# Designing a minibinder for a CBS domain-containing protein

The target was a CBS domain-containing protein from Pseudomonadaceae.

Target sequence: MKSVAEILRAKSHTHLFGVEPTTTVLEAALLMAEKDIGALVVMQGGELVGIVTERDFVRRVAALERSAYATTIEEVMTSNLFVVTPRDSNQYCMQLMTEKNLRHLPVLDNGKLVGLLSIRDLVRDITAEQESLIQHLEQYIRGA

Starting binder: MSLPEDYSPEFIDAFIRALRILREHPDADQLTYEEAKELIEEYGGFRRRRFWEIDEDGTIYVYDANGNLLKVIR

However plausible, all structures and binding effects described here were computed, not measured.

## 1. A14→V, I21→Y and E53→Y

In the binder's first helix, A14 touched target E34, and I21 touched target A33 and E54. On its first strand, E53 hydrogen-bonded to target H15 and lay against target F17.

If tested, this mutant was expected to come out far behind the parent sequence. No reliable binding pose emerged. The larger helix side chains may have crowded the interface, but no substitution could be singled out.

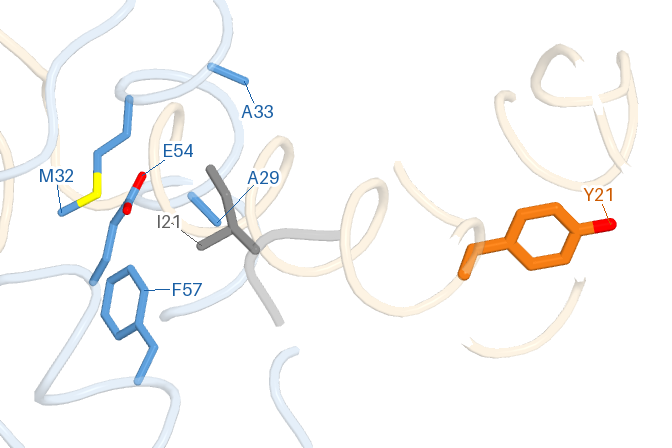
I21→Y laid onto the parent's pose near target A29, A33 and E54, with the old side chain gray, the new one orange and target residues blue. Dashes in these pictures mark polar contacts in a single prediction; the text counts only contacts that most of the models share.

## 2. I21→H

Binder I21, beside target A33 and E54, was changed alone.

The predicted outcome against the parent sequence was a large loss, with no dependable pose. A polar ring probably suited this largely nonpolar site less well than an aliphatic chain.

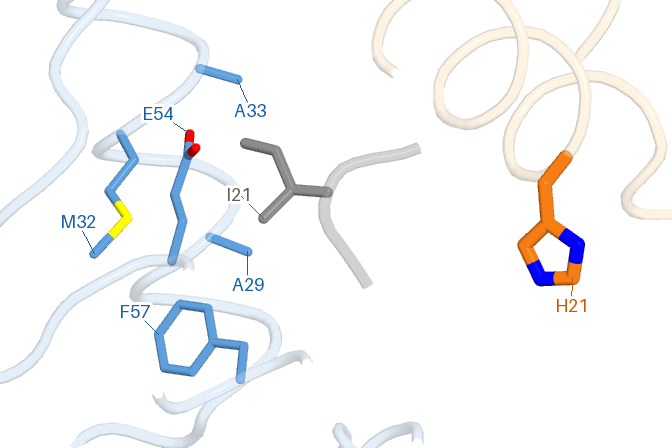
I21→H laid onto the parent's pose near target A33, E54 and F57.

## 3. F11→L, A18→F and R50→Y

In the binder's first helix, F11 touched target L30, and A18 touched target A29 and L30. On its first strand, R50 formed a salt bridge with target E20.

The computed verdict was much worse binding, and the complex could not be modelled reliably. Phenylalanine may have overfilled the space at position 18, though the other substitutions could also have hurt.

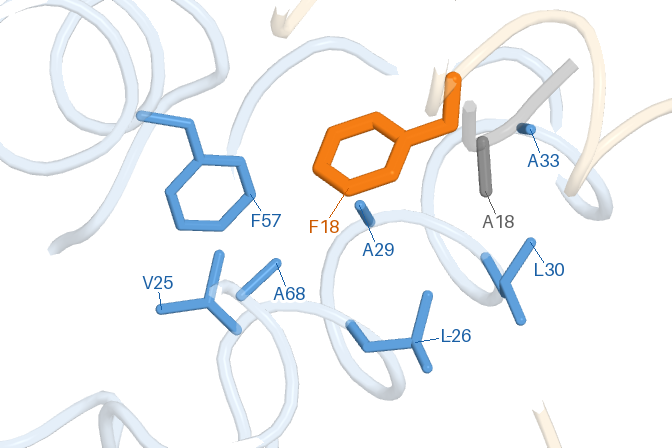
A18→F among target L26, A29, L30 and A33.

## 4. W52→N

W52, on the binder's first strand, made a backbone hydrogen bond with target G18 and rested against target G18, V19 and M43.

Set against the parent sequence, this mutant was a far weaker predicted binder, with no trustworthy pose. Asparagine could in principle keep the backbone bond, so the likely cost was lost ring packing.

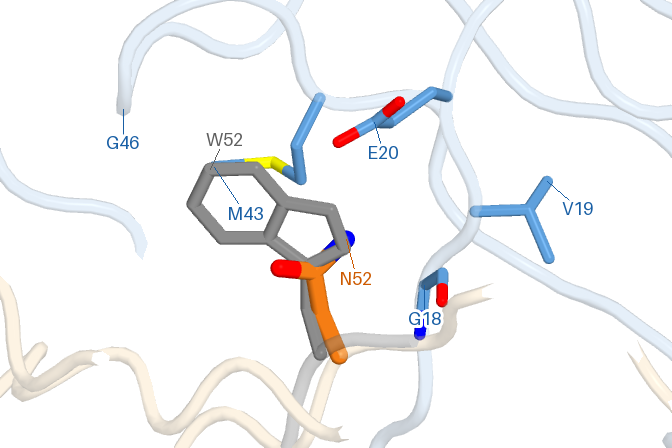
W52→N beside target G18, V19 and M43.

## 5. F15→Q

F15, in the binder's first helix, only grazed target L26 and L30.

Once glutamine was introduced, predicted binding weakened and the pose became uncertain. Such light contact hardly explained the loss; perhaps the phenylalanine supported the binder's own fold.

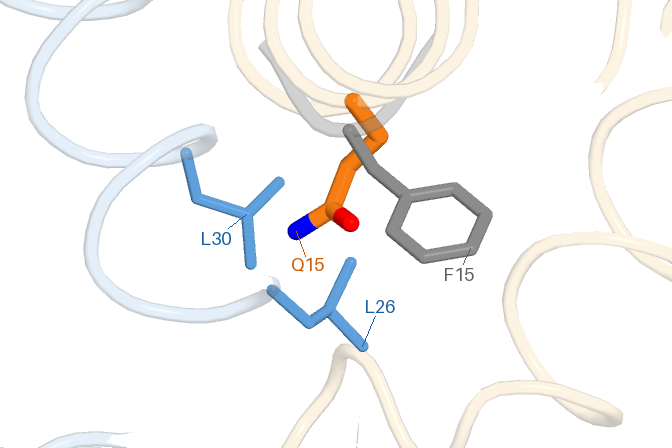
F15→Q near target L26 and L30.

## 6. A14→M, L22→F and R74→Y

Binder A14 touched target E34, while L22, ending the same helix, nestled among target L26, A29, F57 and A68. The binder's terminal R74 brushed target K112.

With these swapped in, the binder ended up far weaker in prediction and lacked a credible pose. The hydrophobic pocket around position 22 may have been too tight for phenylalanine, though that substitution was never isolated.

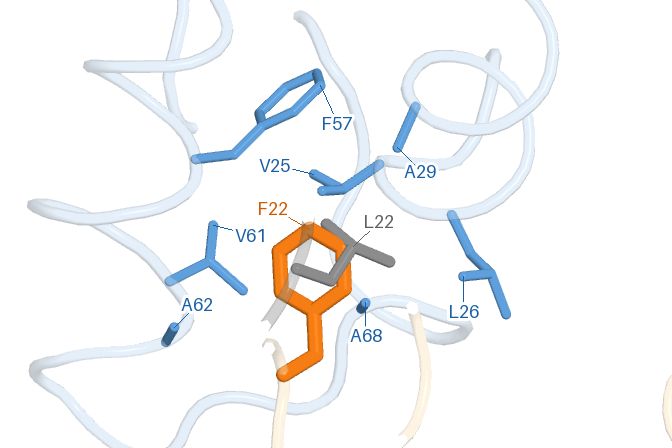
L22→F among target L26, A29, F57 and A68.

## 7. W52→Y

Binder W52 paired with the backbone of target G18 and covered target V19 and M43.

If tested, this mutant was expected to come out ahead, and it became the parent sequence. Tyrosine kept those contacts and added packing and a hydrogen bond with target E20. Its ring probably preserved the nonpolar fit while its hydroxyl suited the neighboring carboxylate. Elsewhere, binder R49 traded its salt bridge with target E27 for a hydrogen bond to the backbone of target T22.

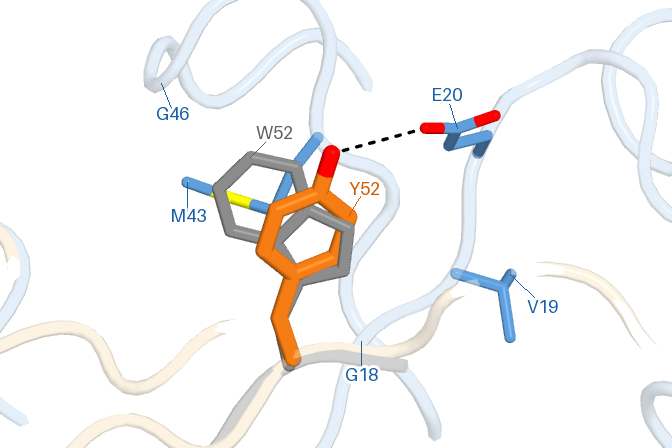
W52→Y beside target G18, V19, E20 and M43.

## 8. R17→F, R48→L and E56→Y

R17, in the binder's first helix, hydrogen-bonded to the backbone of target A33. In the binder's loops, R48 made a salt bridge with target E34 and a backbone hydrogen bond to target E27, while E56 hydrogen-bonded to target H15.

Compared with the parent sequence, the predicted outcome was a heavy loss. Binder L48 touched target L31, while binder F17 and Y56 merely skimmed target E54 and V114, respectively. This sparse packing probably could not replace the lost polar bonds.

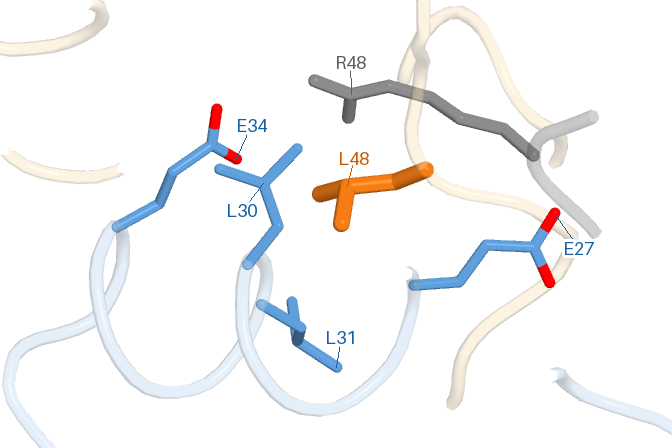
R48→L near target E27, L31 and E34.

## 9. Y52→H, E53→T and I54→Y

Along the binder's first strand, Y52 bonded to target G18 and E20, E53 engaged target H15 and F17, and I54 paired backbone to backbone with target L16.

The modelled verdict was sharply worsened binding, with no reliable pose. Changing consecutive residues may have disrupted the strand's fit along the target.

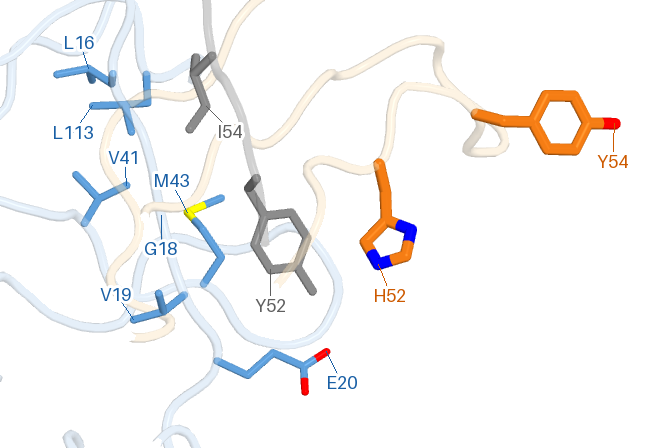
Y52→H and I54→Y laid onto the parent's pose near target L16, G18 and E20.

## 10. Y43→I, E53→P and I54→V

Y43, in the binder's second helix, leaned on target L26 and Y69. Binder E53 and I54 ran along target H15, L16 and F17.

Beside the parent sequence, this mutant was a much weaker predicted binder and could not be placed with confidence. Proline, which restricts the backbone and lacks an amide hydrogen, was a plausible but unproven cause.

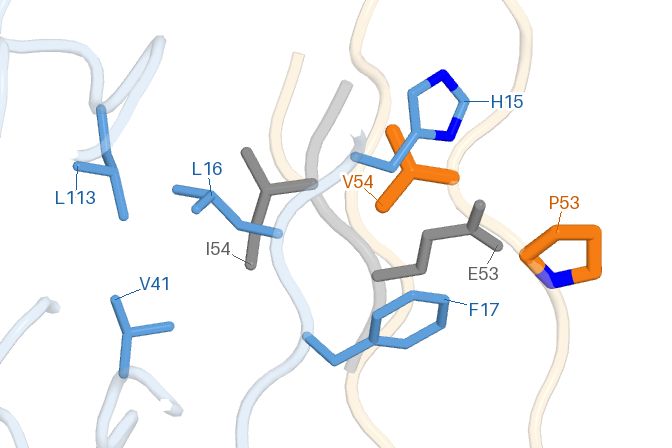
E53→P and I54→V laid onto the parent's pose near target H15, L16 and F17.

## 11. A18→Q

The small side chain of binder A18 sat against target A29 and L30.

Once glutamine was introduced, the binder became weaker by prediction. Q18 instead touched target A68 and Y69, hydrogen-bonding to the former's backbone, while binder A14 and R17 lost hold of target E34 and A33. The longer chain apparently displaced the helix, at a cost the new bond did not repay.

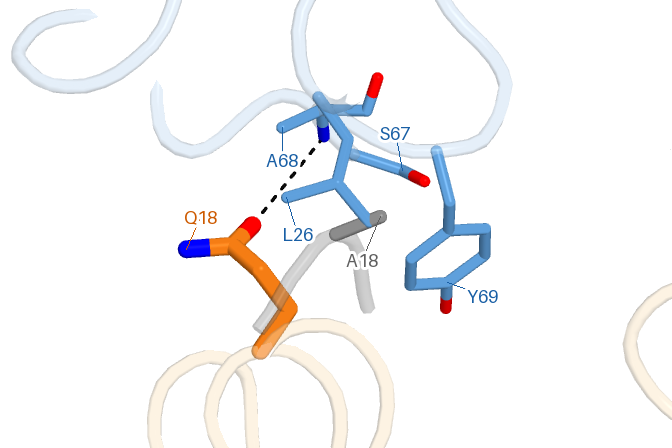
A18→Q near target A68 and Y69, with the old binder laid onto the new pose.

## 12. F46→Y, F51→Q and I54→S

Binder loop residue F46 covered target L26 and L30. On the binder's first strand, F51 touched target F17 and L31, and I54 touched target L16.

With these swapped in, predicted binding ended up far weaker, and no convincing pose remained. Each substitution added polarity against nonpolar target residues, which probably undermined packing.

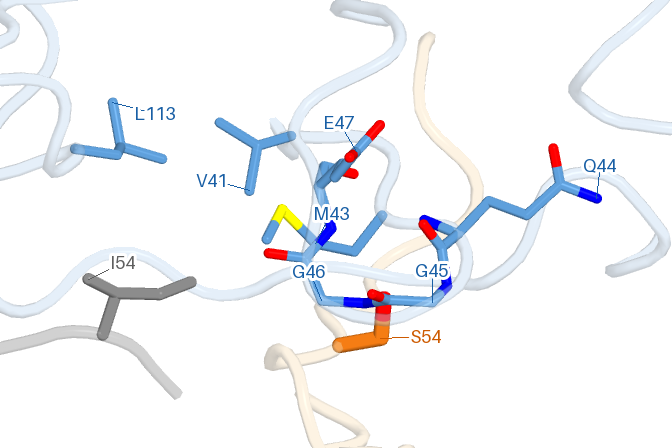
I54→S laid onto the parent's pose near target V41, M43 and L113.

## 13. I21→L, R49→Y and K71→R

Binder I21 touched target A33 and E54. Binder loop residue R49 met target T23 and bonded to the backbone of target T22. K71, on the binder's third strand, had no lasting target contact.

If tested, this mutant was expected to finish ahead, and it became the parent sequence with all three substitutions. Binder L21 touched target E54 and V58, Y49 lay on target T23 and E27, and R71 still made no steady contact. Binder L22 also reached target V25, although binder R48 lost its salt bridge with target E34. Better seating of the helix and aromatic packing in the loop were both plausible, but their contributions could not be separated.

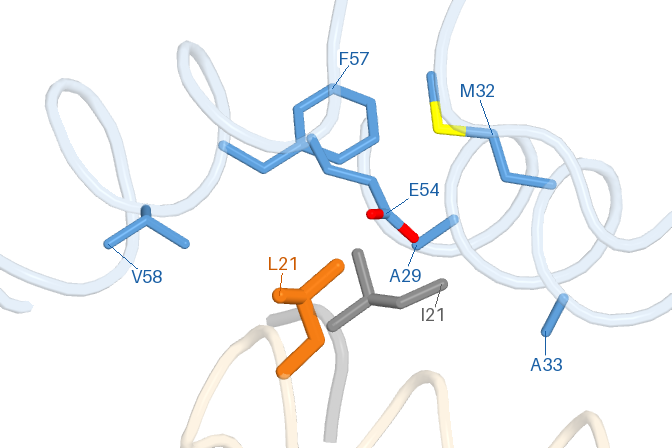
I21→L among target A33, E54 and V58.

## 14. L21→M, Y49→F and G58→A

Binder L21 touched target E54 and V58, and Y49 touched target T23 and E27. G58, on the binder's second strand, grazed target K112, L113 and V114.

The predicted outcome relative to the parent sequence was a loss. Binder M21 met target A29, M32, E54 and F57 but left V58. Binder F49 kept tyrosine's partners, and A58 pressed on target K112. These contacts did not readily explain the decline, though methionine's flexibility or the missing hydroxyl may have mattered.

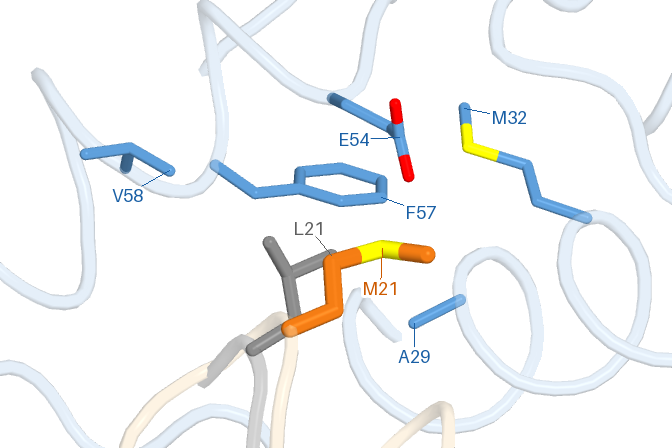
L21→M among target A29, M32, E54, F57 and V58.

## 15. D55→W

D55, on the binder's first strand, made only faint contact with target L113 and V114.

The computed verdict was worsened binding. Tryptophan rested on target H15, and binder R50 regained packing with target E20. The added contacts left the loss unexplained; perhaps much of the large ring remained exposed.

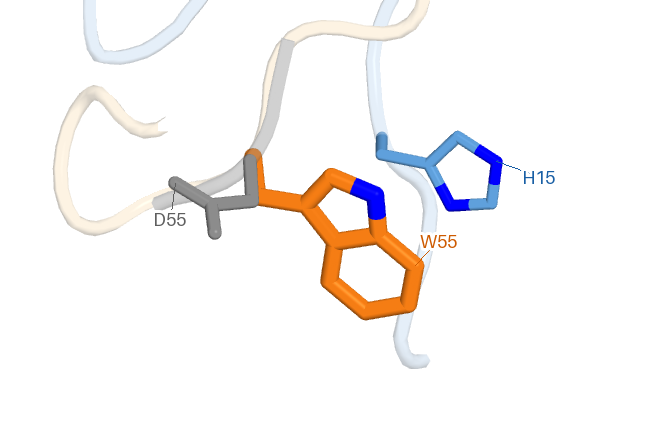
D55→W beside target H15.

## 16. R17→F, F51→W and E56→W

Binder R17 bonded to the backbone of target A33, binder F51 touched target F17, L31 and K35, and binder E56 brushed target V114.

Against the parent sequence, this mutant was a weaker predicted binder. The new rings kept the same neighbors, but binder F17 lacked arginine's hydrogen bond. That loss may have contributed, since the added bulk brought little new packing.

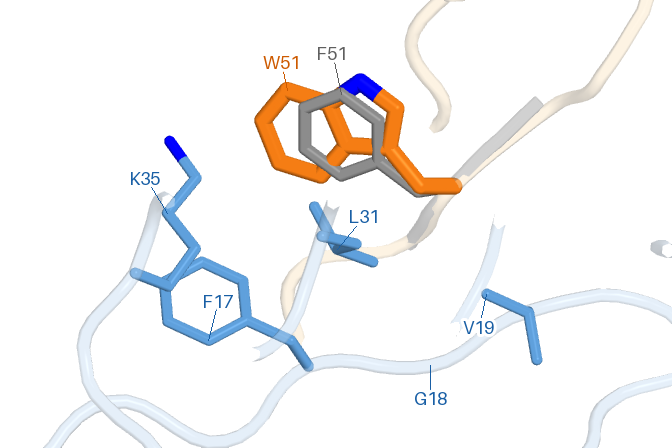
F51→W beside target F17, L31 and K35.

## What the predictions favored

The best design was mutant 13, carrying I21→L, R49→Y, W52→Y and K71→R. Its interface was modelled confidently, and its predicted binding was far better than the starting binder's.

Final sequence: MSLPEDYSPEFIDAFIRALRLLREHPDADQLTYEEAKELIEEYGGFRRYRFYEIDEDGTIYVYDANGNLLRVIR

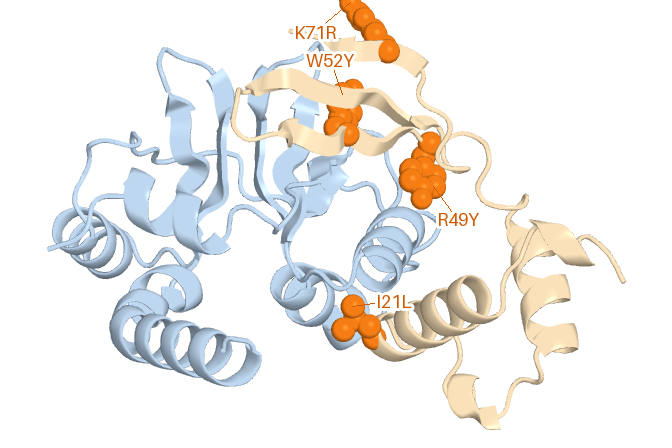
The final complex, with the target pale blue, the binder pale orange and side chains that differ from the start as orange spheres.

In the binder's first helix, the predictions favored a small residue at 18, against target A29 and L30, and aliphatic chains at 21 and 22, near target V58 and F57. The best design also kept binder R17 bonded to target A33, and spread the rings of binder F11, Y43, F46 and Y49 around target L26, E27 and L30.

On the binder's first strand, they favored backbone pairing with target L16 and G18, with nonpolar residues at binder 51 and 54. Tyrosine at 52, reaching target E20, was the only gain traced to a single substitution.

They disfavored histidine at binder 21, asparagine at 52, glutamine at 15 or 18, and tryptophan at 55. Less directly, the combined mutants argued against proline in the pairing strand, polar residues on nonpolar patches, and trading hydrogen bonds for hydrophobic bulk.